# Fitting a nanobody to ribosomal protein L18e

How does a binder cover greasy side chains when charged ones lie right beside them? That is the problem on a largely helical face of the archaeal 50S ribosomal protein L18e, where tyrosine, valine and methionine sit among arginine, lysine and glutamate.

Target sequence: MTSANPLLRYASVMLERAAKEQKAPIWGVASRLLSGPTENRVAINLGRLSRIAAQDGALFVPGKVLGFGSIDKKVVVGAFSFSSSAKSKIESAGGTALTVEQFIKKYPKGSGVKLVK

Starting nanobody: QVQLVETGGGLVQTGGSLRLSCKASGRPIEFFTIGWFRQAPGKERDFVAKIFLLLGTTTYADSVKGRFTISRDNASNMVYLLMNNLKPEDTAVYYCAARLGGLNPDVEPEKYDYWGQGTQVTVSS

In silico complex, binder last:
């Protein structure tokens, strides 16, 4: 369960705190997905993210967003990390790429958020 | 719980220097931001500087940039505020404060959950 990477530990602590404080189980699930074995962490390309996203939707990726493919929908995406190309493409479509802490601040209860994977 | 104790305040002449110390305890302290705030008589608490302990990233109020330096010693859980080129306007009670997290740019006192009791800094002409 525990990751040696201090940034992963920090992100999982913030997600667990949010789940408890906001009574939002989605963040507990996200924390477990993020802090699990490396092979179980989510890594998703923009092309696949685009297929599951709704216009003006909000998605949380408990892992990394990679830059392959394209996205032409305006979305708010939270993730542990983004490749620089993924972040640029999301922003070019009018969307927003947020860190874990920023995303929880925007969607504290996780209402309407699609948890990826 | 986080507990904070400030030391190092005192009287100093204009142009002088002073170093404040904040001893922090709590778990996990490494995921906290430690901030310095100051309050002059009759004024609200103003942000001075902050440091996110995990990454060492710092932010300064414009009024102190170039004069003050915040630093940390994670082995001893100490945070320092080195204040150079002090001015009478810097006279205040200085507080150390803590909050969980540090990747958001929040500098508002309301965002900090734990506070020390303060240490007086007086800058004389």
């Amino acid at each position: 369960m525990t990751s040696a990477n201090p940034l992963l530990r920090y992100a999982s602590v913030m997600l667990e705190r949010a789940a408890k404080e906001q009574k939002a189980p989605i963040w507990g699930v996200a924390s477990r997905l993020l802090s699990g074995p490396t092979e179980n962490r989510v890594a998703i390309n923009l092309g696949r993210l685009s297929r599951i996203a709704a216009q003006d939707g909000a998605l949380f990726v408990p892992g990394k967003v990679l830059g392959f493919g394209s996205i032409d929908k305006k979305v708010v995406v939270g993730a542990f990390s983004f490749s620089s190309s993924a972040k640029s493409k999301i922003e070019s479509a009018g969307g927003t790429a947020l860190t874990v802490e920023q995303f929880i601040k925007k969607y504290p209860k996780g209402s309407g958020v699609k948890l990826v994977k | 719980q986080v507990q904070l104790v400030e030391t190092g305040g005192g009287l100093v002449q204009t142009g002088g220097s002073l170093r404040l110390s904040c001893k922090a305890s709590g778990r996990p302290i490494e995921f906290f931001t430690i901030g310095w705030f100051r309050q002059a008589p009759g004024k609200e608490r103003d942000f001075v500087a902050k440091i996110f302990l995990l990454l060492g990233t710092t932010t300064y109020a414009d009024s102190v940039k170039g004069r003050f330096t915040i630093s940390r010693d994670n082995a001893s859980n100490m945070v320092y505020l080195l204040m150079n080129n002090l001015k009478p306007e810097d006279t205040a009670v200085y507080y150390c404060a803590a909050r969980l997290g540090g990747l958001n740019p929040d500098v508002e006192p309301e965002k900090y959950d734990y506070w020390g009791q303060g240490t007086q800094v007086t800058v004389s002409s």

All structures here are computed, and each swap's effect is inferred from prediction rather than measured. Residues are numbered sequentially along each chain, not by an antibody scheme. Each round alters the incumbent, the best binder so far, in one of its binding loops, CDR1 to CDR3.

## Round 1: p.Leu103Asp

Q: Leu103 in CDR3 rests on target Tyr10 and makes a backbone hydrogen bond to target Glu101. With aspartate here, does the binder become less sticky?

A: No, it is predicted to be about equally sticky, and the incumbent stays. Asp103 keeps the backbone bond and forms a salt bridge with target Lys105. Leaving Tyr10 and bringing a negative charge near Glu101 may cancel that gain.

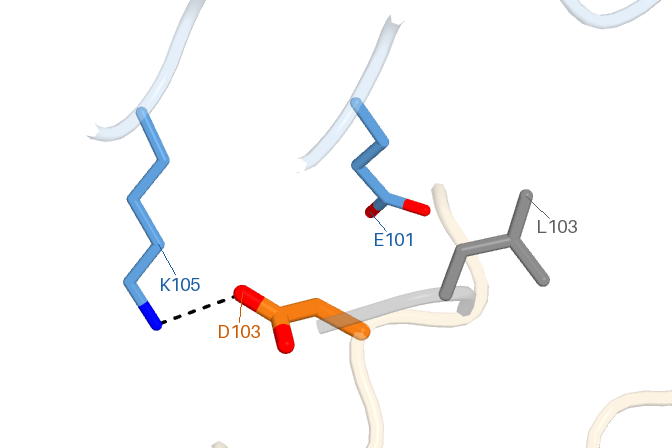
The p.Leu103Asp swap, with the old binder laid onto the new pose: old side chain gray, new one orange, and target Glu101 and Lys105 blue. Only one of the repeated predictions is pictured each time, with dashes for its possible hydrogen bonds; the text follows the consensus of the predictions, so the two can differ.

## Round 2: p.Pro28Ile

Q: Pro28 in CDR1 has no lasting contact with the target. True or false: isoleucine here changes binding very little.

A: False; predicted binding improves, and the swap is kept. Ile28 only grazes target Val13, so relieving proline's constraint on the backbone may also contribute.

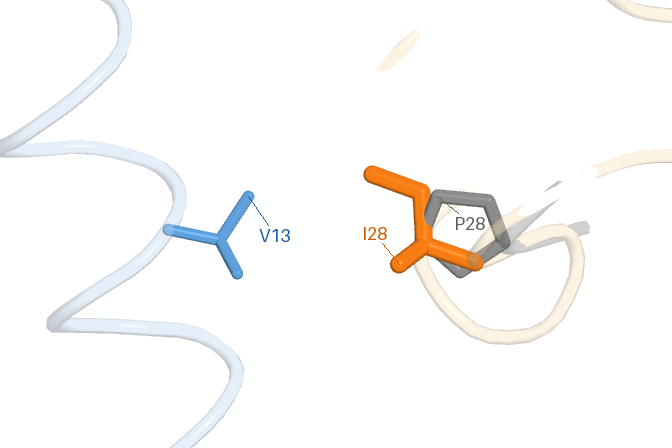
The p.Pro28Ile swap with target Val13.

## Round 3: p.Leu55Val

Q: Leu55 in CDR2 brushes target Leu7. Explain briefly how shortening it to valine changes binding.

A: It leaves modelled binding about as is, and leucine stays. Val55 makes no steady contact, suggesting that the light touch is worth little.

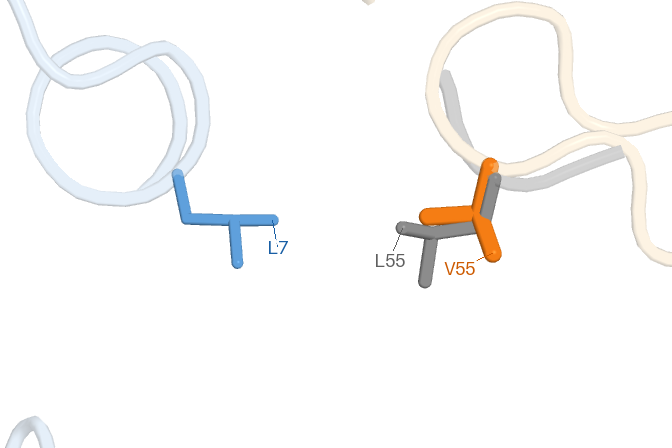
The p.Leu55Val swap with target Leu7.

## Round 4: p.Phe31Leu

Q: Phe31 in CDR1 lies against target Arg9, Tyr10 and Val13. Is the binder improved by leucine here?

A: It appears not; predicted binding worsens sharply, and Phe31 stays. The variant has no reliable pose to inspect. Leucine is hydrophobic too, but probably cannot span three residues as the broad ring does.

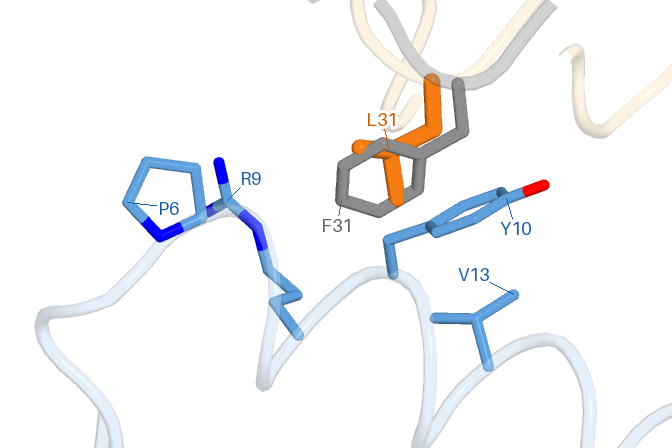
The p.Phe31Leu swap with target Pro6, Arg9, Tyr10 and Val13.

## Round 5: p.Gly101Trp

Q: Gly101 in CDR3 lightly touches target Tyr10 and Met14. How does tryptophan here alter recognition of the target?

A: Computed recognition worsens greatly, so glycine remains. No convincing bound arrangement emerges. The bulky indole may not fit, or the loop may need a backbone shape that glycine adopts more easily.

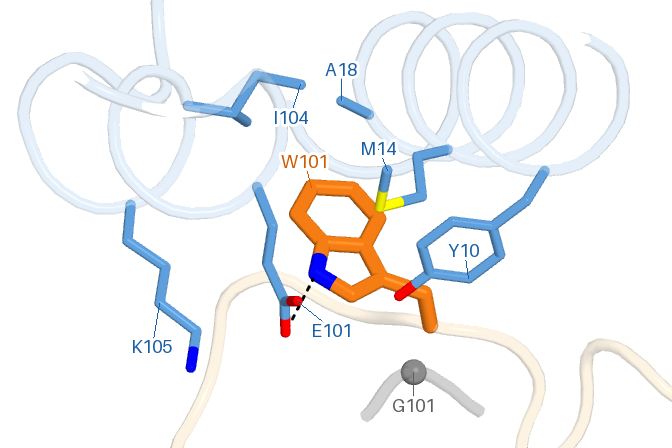
The p.Gly101Trp swap with target Tyr10, Met14, Ala18, Glu101, Ile104 and Lys105.

## Round 6: p.Leu54Trp

Q: Leu54 in CDR2 presses on target Tyr10. With tryptophan in its place, does the binder become less sticky?

A: Yes, far less sticky in the prediction, and the swap is dropped. Trp54 reaches target Pro6 and Leu7 as well as Tyr10, so contacts alone do not explain the loss. Its bulk may disturb the surrounding fit.

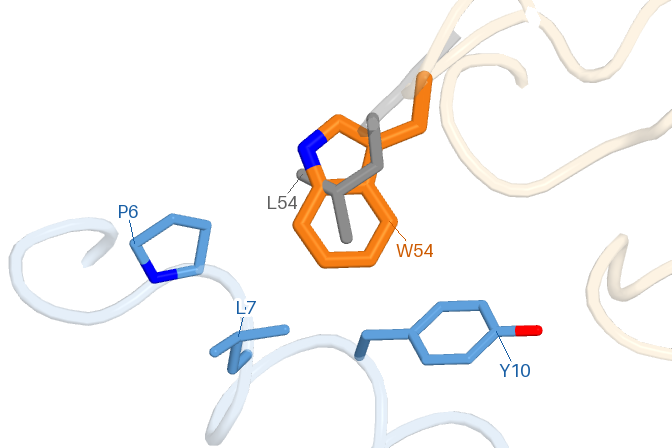
The p.Leu54Trp swap with target Pro6, Leu7 and Tyr10.

## Round 7: p.Asn104Leu

Q: Asn104 in CDR3 hydrogen-bonds to target Glu101 in the starting design, but in the incumbent merely skims target Lys105. True or false: leucine here changes binding very little.

A: False; modelled binding improves, and Leu104 joins Ile28 in the incumbent. It settles against target Glu101, Gln102 and Lys105. These polar residues have hydrocarbon stems, which probably offer leucine a useful nonpolar surface.

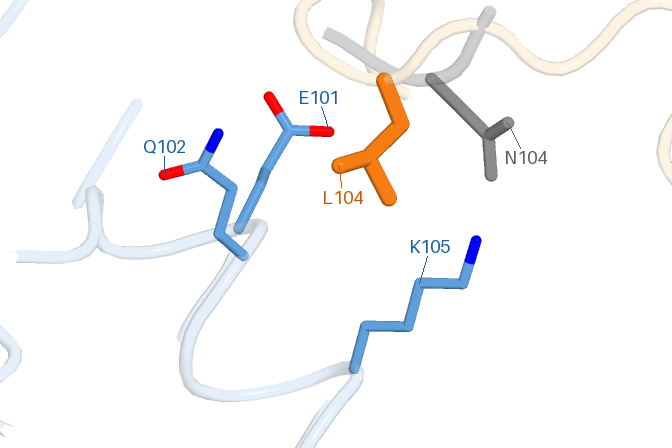
The p.Asn104Leu swap with target Glu101, Gln102 and Lys105.

## Round 8: p.Glu110Lys

Q: Glu110 in CDR3 makes no consistent target contact. Explain briefly how reversing its charge with lysine changes binding.

A: Predicted binding is essentially unchanged, and the incumbent stands. Lys110 does not engage the target either, so its charge is probably too distant to matter.

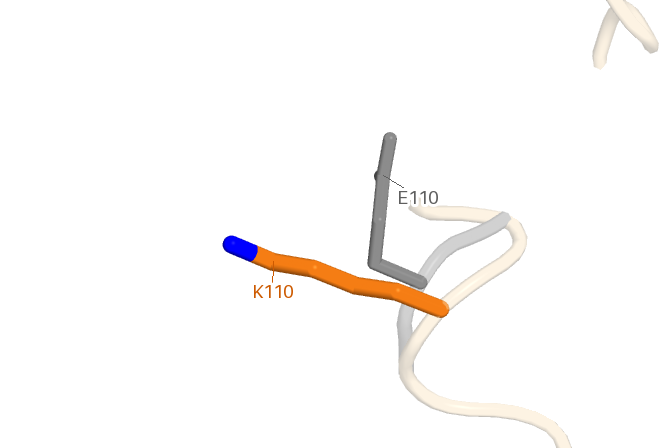
The p.Glu110Lys swap, with no target residue near enough to draw.

## Round 9: p.Phe31Glu

Q: The binder's Phe31 covers target Arg9, Tyr10 and Val13. Is the binder improved by glutamate, whose charge is opposite to arginine's?

A: It appears not; computed binding is far weaker, and the ring stays. The pose is uncertain, but any attraction to Arg9 seems insufficient to repay the lost nonpolar packing.

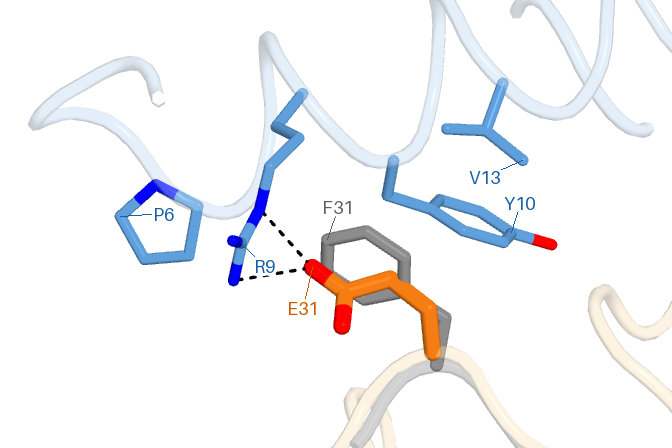
The p.Phe31Glu swap with target Pro6, Arg9, Tyr10 and Val13.

## Round 10: p.Leu100Asp

Q: Leu100 in CDR3 nestles against target Val13, Met14 and Arg17. How does aspartate here alter recognition?

A: Predicted recognition worsens severely, and leucine is retained. The variant cannot be placed with confidence. Burying a carboxylate against valine and methionine would strip away its water, a likely cost even with arginine nearby.

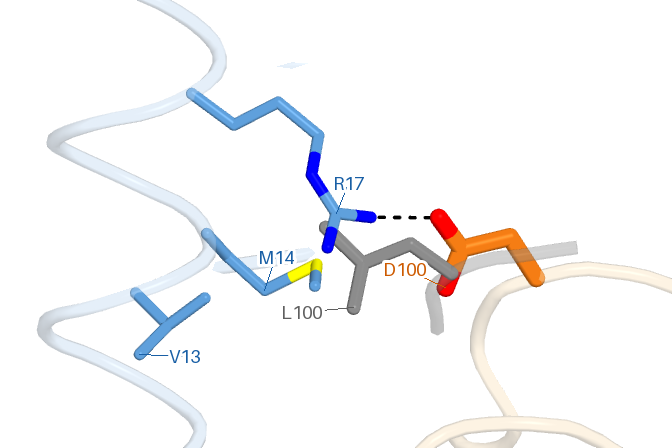
The p.Leu100Asp swap with target Val13, Met14 and Arg17.

## Round 11: p.Leu103Asp

Q: The binder's Leu103 now leans on target Tyr10 and Glu101, keeping its backbone bond to the latter. With aspartate in this background, does the binder become less sticky?

A: No, it is predicted to become stickier, and Asp103 is carried forward. It hydrogen-bonds to target Thr99 and makes backbone bonds to target Glu101 and Gln102, although it remains near Glu101's like charge. The binder's Arg99 gains a salt bridge to Glu101 and its Gly102 a backbone bond, while its Leu100 slips off target Val13.

This polar network probably outweighs the costs. Since the same swap is neutral in round 1, its benefit seems to depend on Ile28, neighbouring Leu104, or both.

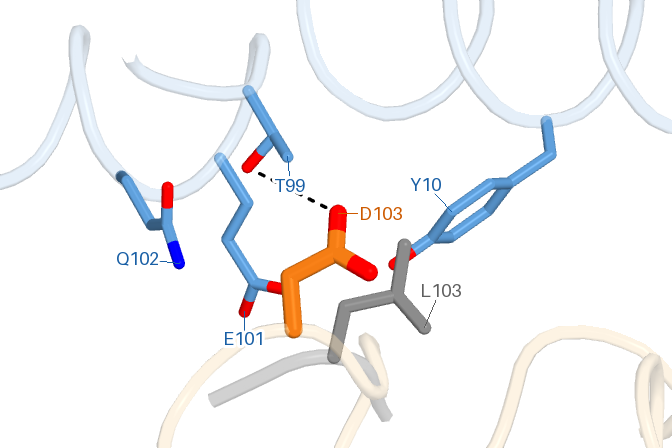
The p.Leu103Asp swap with target Tyr10, Thr99, Glu101 and Gln102.

## Round 12: p.Gly102His

Q: Gly102 in CDR3 makes backbone hydrogen bonds to target Tyr10 and Glu101. True or false: histidine here changes binding very little.

A: False; modelled binding deteriorates greatly, and glycine stays. His102 only brushes those two residues. The binder's Arg99 loses its salt bridge, and its Asp103 loses hydrogen bonds to target Thr99 and Glu101 while gaining a bridge to target Lys105. The added side chain probably displaces the loop.

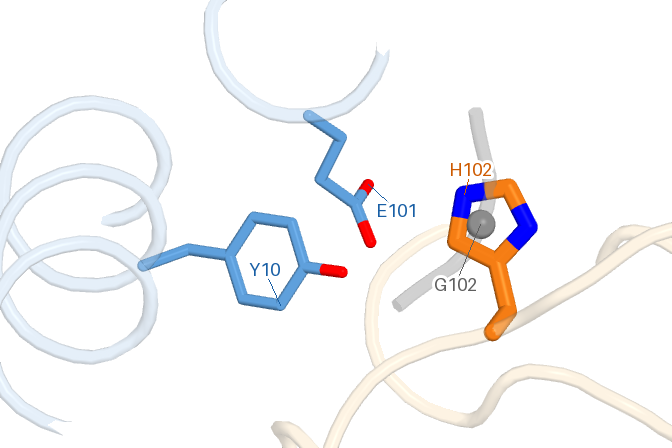
The p.Gly102His swap with target Tyr10 and Glu101.

## Round 13: p.Leu100Glu

Q: The binder's Leu100 now sits on target Met14 and Arg17. Explain briefly how glutamate, one carbon longer than aspartate, changes binding.

A: It badly erodes predicted binding and is discarded. No dependable pose results. With both acids faring poorly, nonpolar packing seems more valuable here than a charge partner for Arg17.

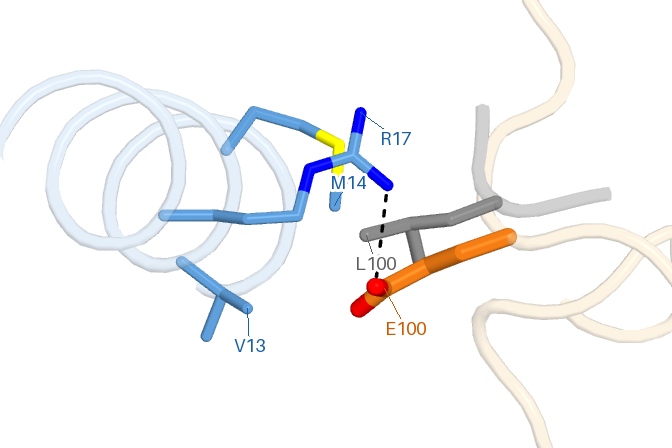
The p.Leu100Glu swap with target Val13, Met14 and Arg17.

## Round 14: p.Phe31Leu

Q: The binder's Phe31 still spans target Arg9, Tyr10 and Val13. With Asp103 and Leu104 now in CDR3, is the binder improved by leucine at 31?

A: It appears not; predicted binding worsens, though less steeply than in round 4, and Phe31 stays. Leu31 holds Tyr10 and Val13 but misses Arg9, while the binder's Asp103 gains packing and a hydrogen bond with Tyr10. The revised CDR3 may cushion the loss of the ring.

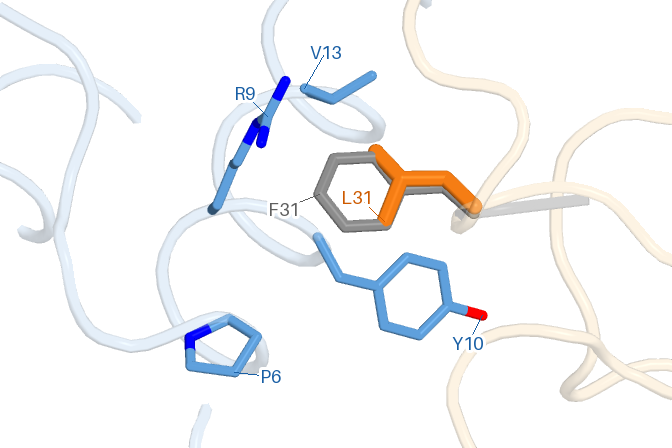
The p.Phe31Leu swap with target Pro6, Arg9, Tyr10 and Val13.

## Round 15: p.Arg99Asn

Q: Arg99 in CDR3 forms a salt bridge with target Glu101. How does asparagine here alter recognition?

A: Computed recognition is much worse, so arginine remains. Short, neutral Asn99 finds no stable partner on the target. Besides supplying the bridge, arginine may offset the repulsion between the binder's Asp103 and target Glu101.

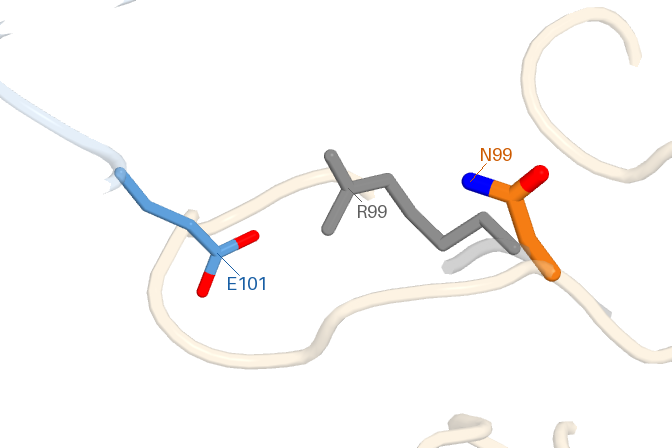
The p.Arg99Asn swap with target Glu101.

## Round 16: p.Leu104Asn

Q: The binder's Leu104 lies along target Glu101, Gln102 and Lys105. With the original asparagine restored, does the binder become less sticky?

A: Yes, it is predicted to be far less sticky, and leucine stays. Asn104 keeps no steady hold on the target, and the binder's Arg99 loses its bridge to Glu101. Leucine thus seems both to pack and to position the loop's polar contacts.

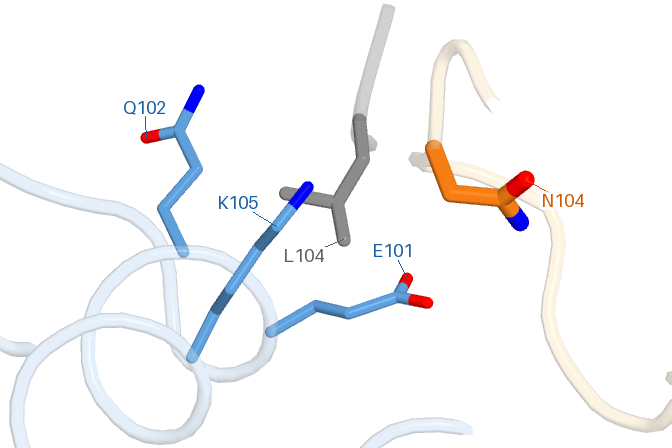
The p.Leu104Asn swap with target Glu101, Gln102 and Lys105.

## The resulting design: p.Pro28Ile + p.Leu103Asp + p.Asn104Leu

The best design overall is the incumbent from round 11. It is predicted to bind far better than the starting nanobody, and its interface is modelled with confidence.

Final sequence: QVQLVETGGGLVQTGGSLRLSCKASGRIIEFFTIGWFRQAPGKERDFVAKIFLLLGTTTYADSVKGRFTISRDNASNMVYLLMNNLKPEDTAVYYCAARLGGDLPDVEPEKYDYWGQGTQVTVSS

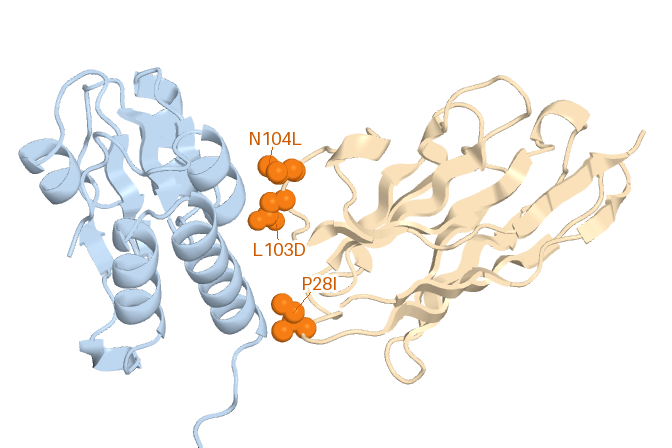
The whole final complex, target pale blue and binder pale orange, with side chains that differ from the start as orange spheres.

## What this target wants

Around target Tyr10, Val13 and Met14, the predictions favor well-fitted hydrophobic side chains on the binder: an aromatic ring at 31 and leucines at 54 and 100, with isoleucine at 28 on the rim. The binder's Phe52 also rests on Tyr10, though no swap tests it.

Around target Glu101, they favor an interdependent CDR3 set: Arg99 for the salt bridge, Gly102 for close backbone bonds, Leu104 for packing and, in that setting, Asp103 for hydrogen bonds. Further, untested salt bridges link binder Glu30, Asp106 and Asp113 to target Arg9, Lys105 and Arg17, respectively.

The predictions disfavor acids at binder positions 31 and 100 despite the nearby target arginines, along with leucine at 31, tryptophan at 54, bulky replacements for the glycines at 101 and 102, and asparagine at 99 or 104.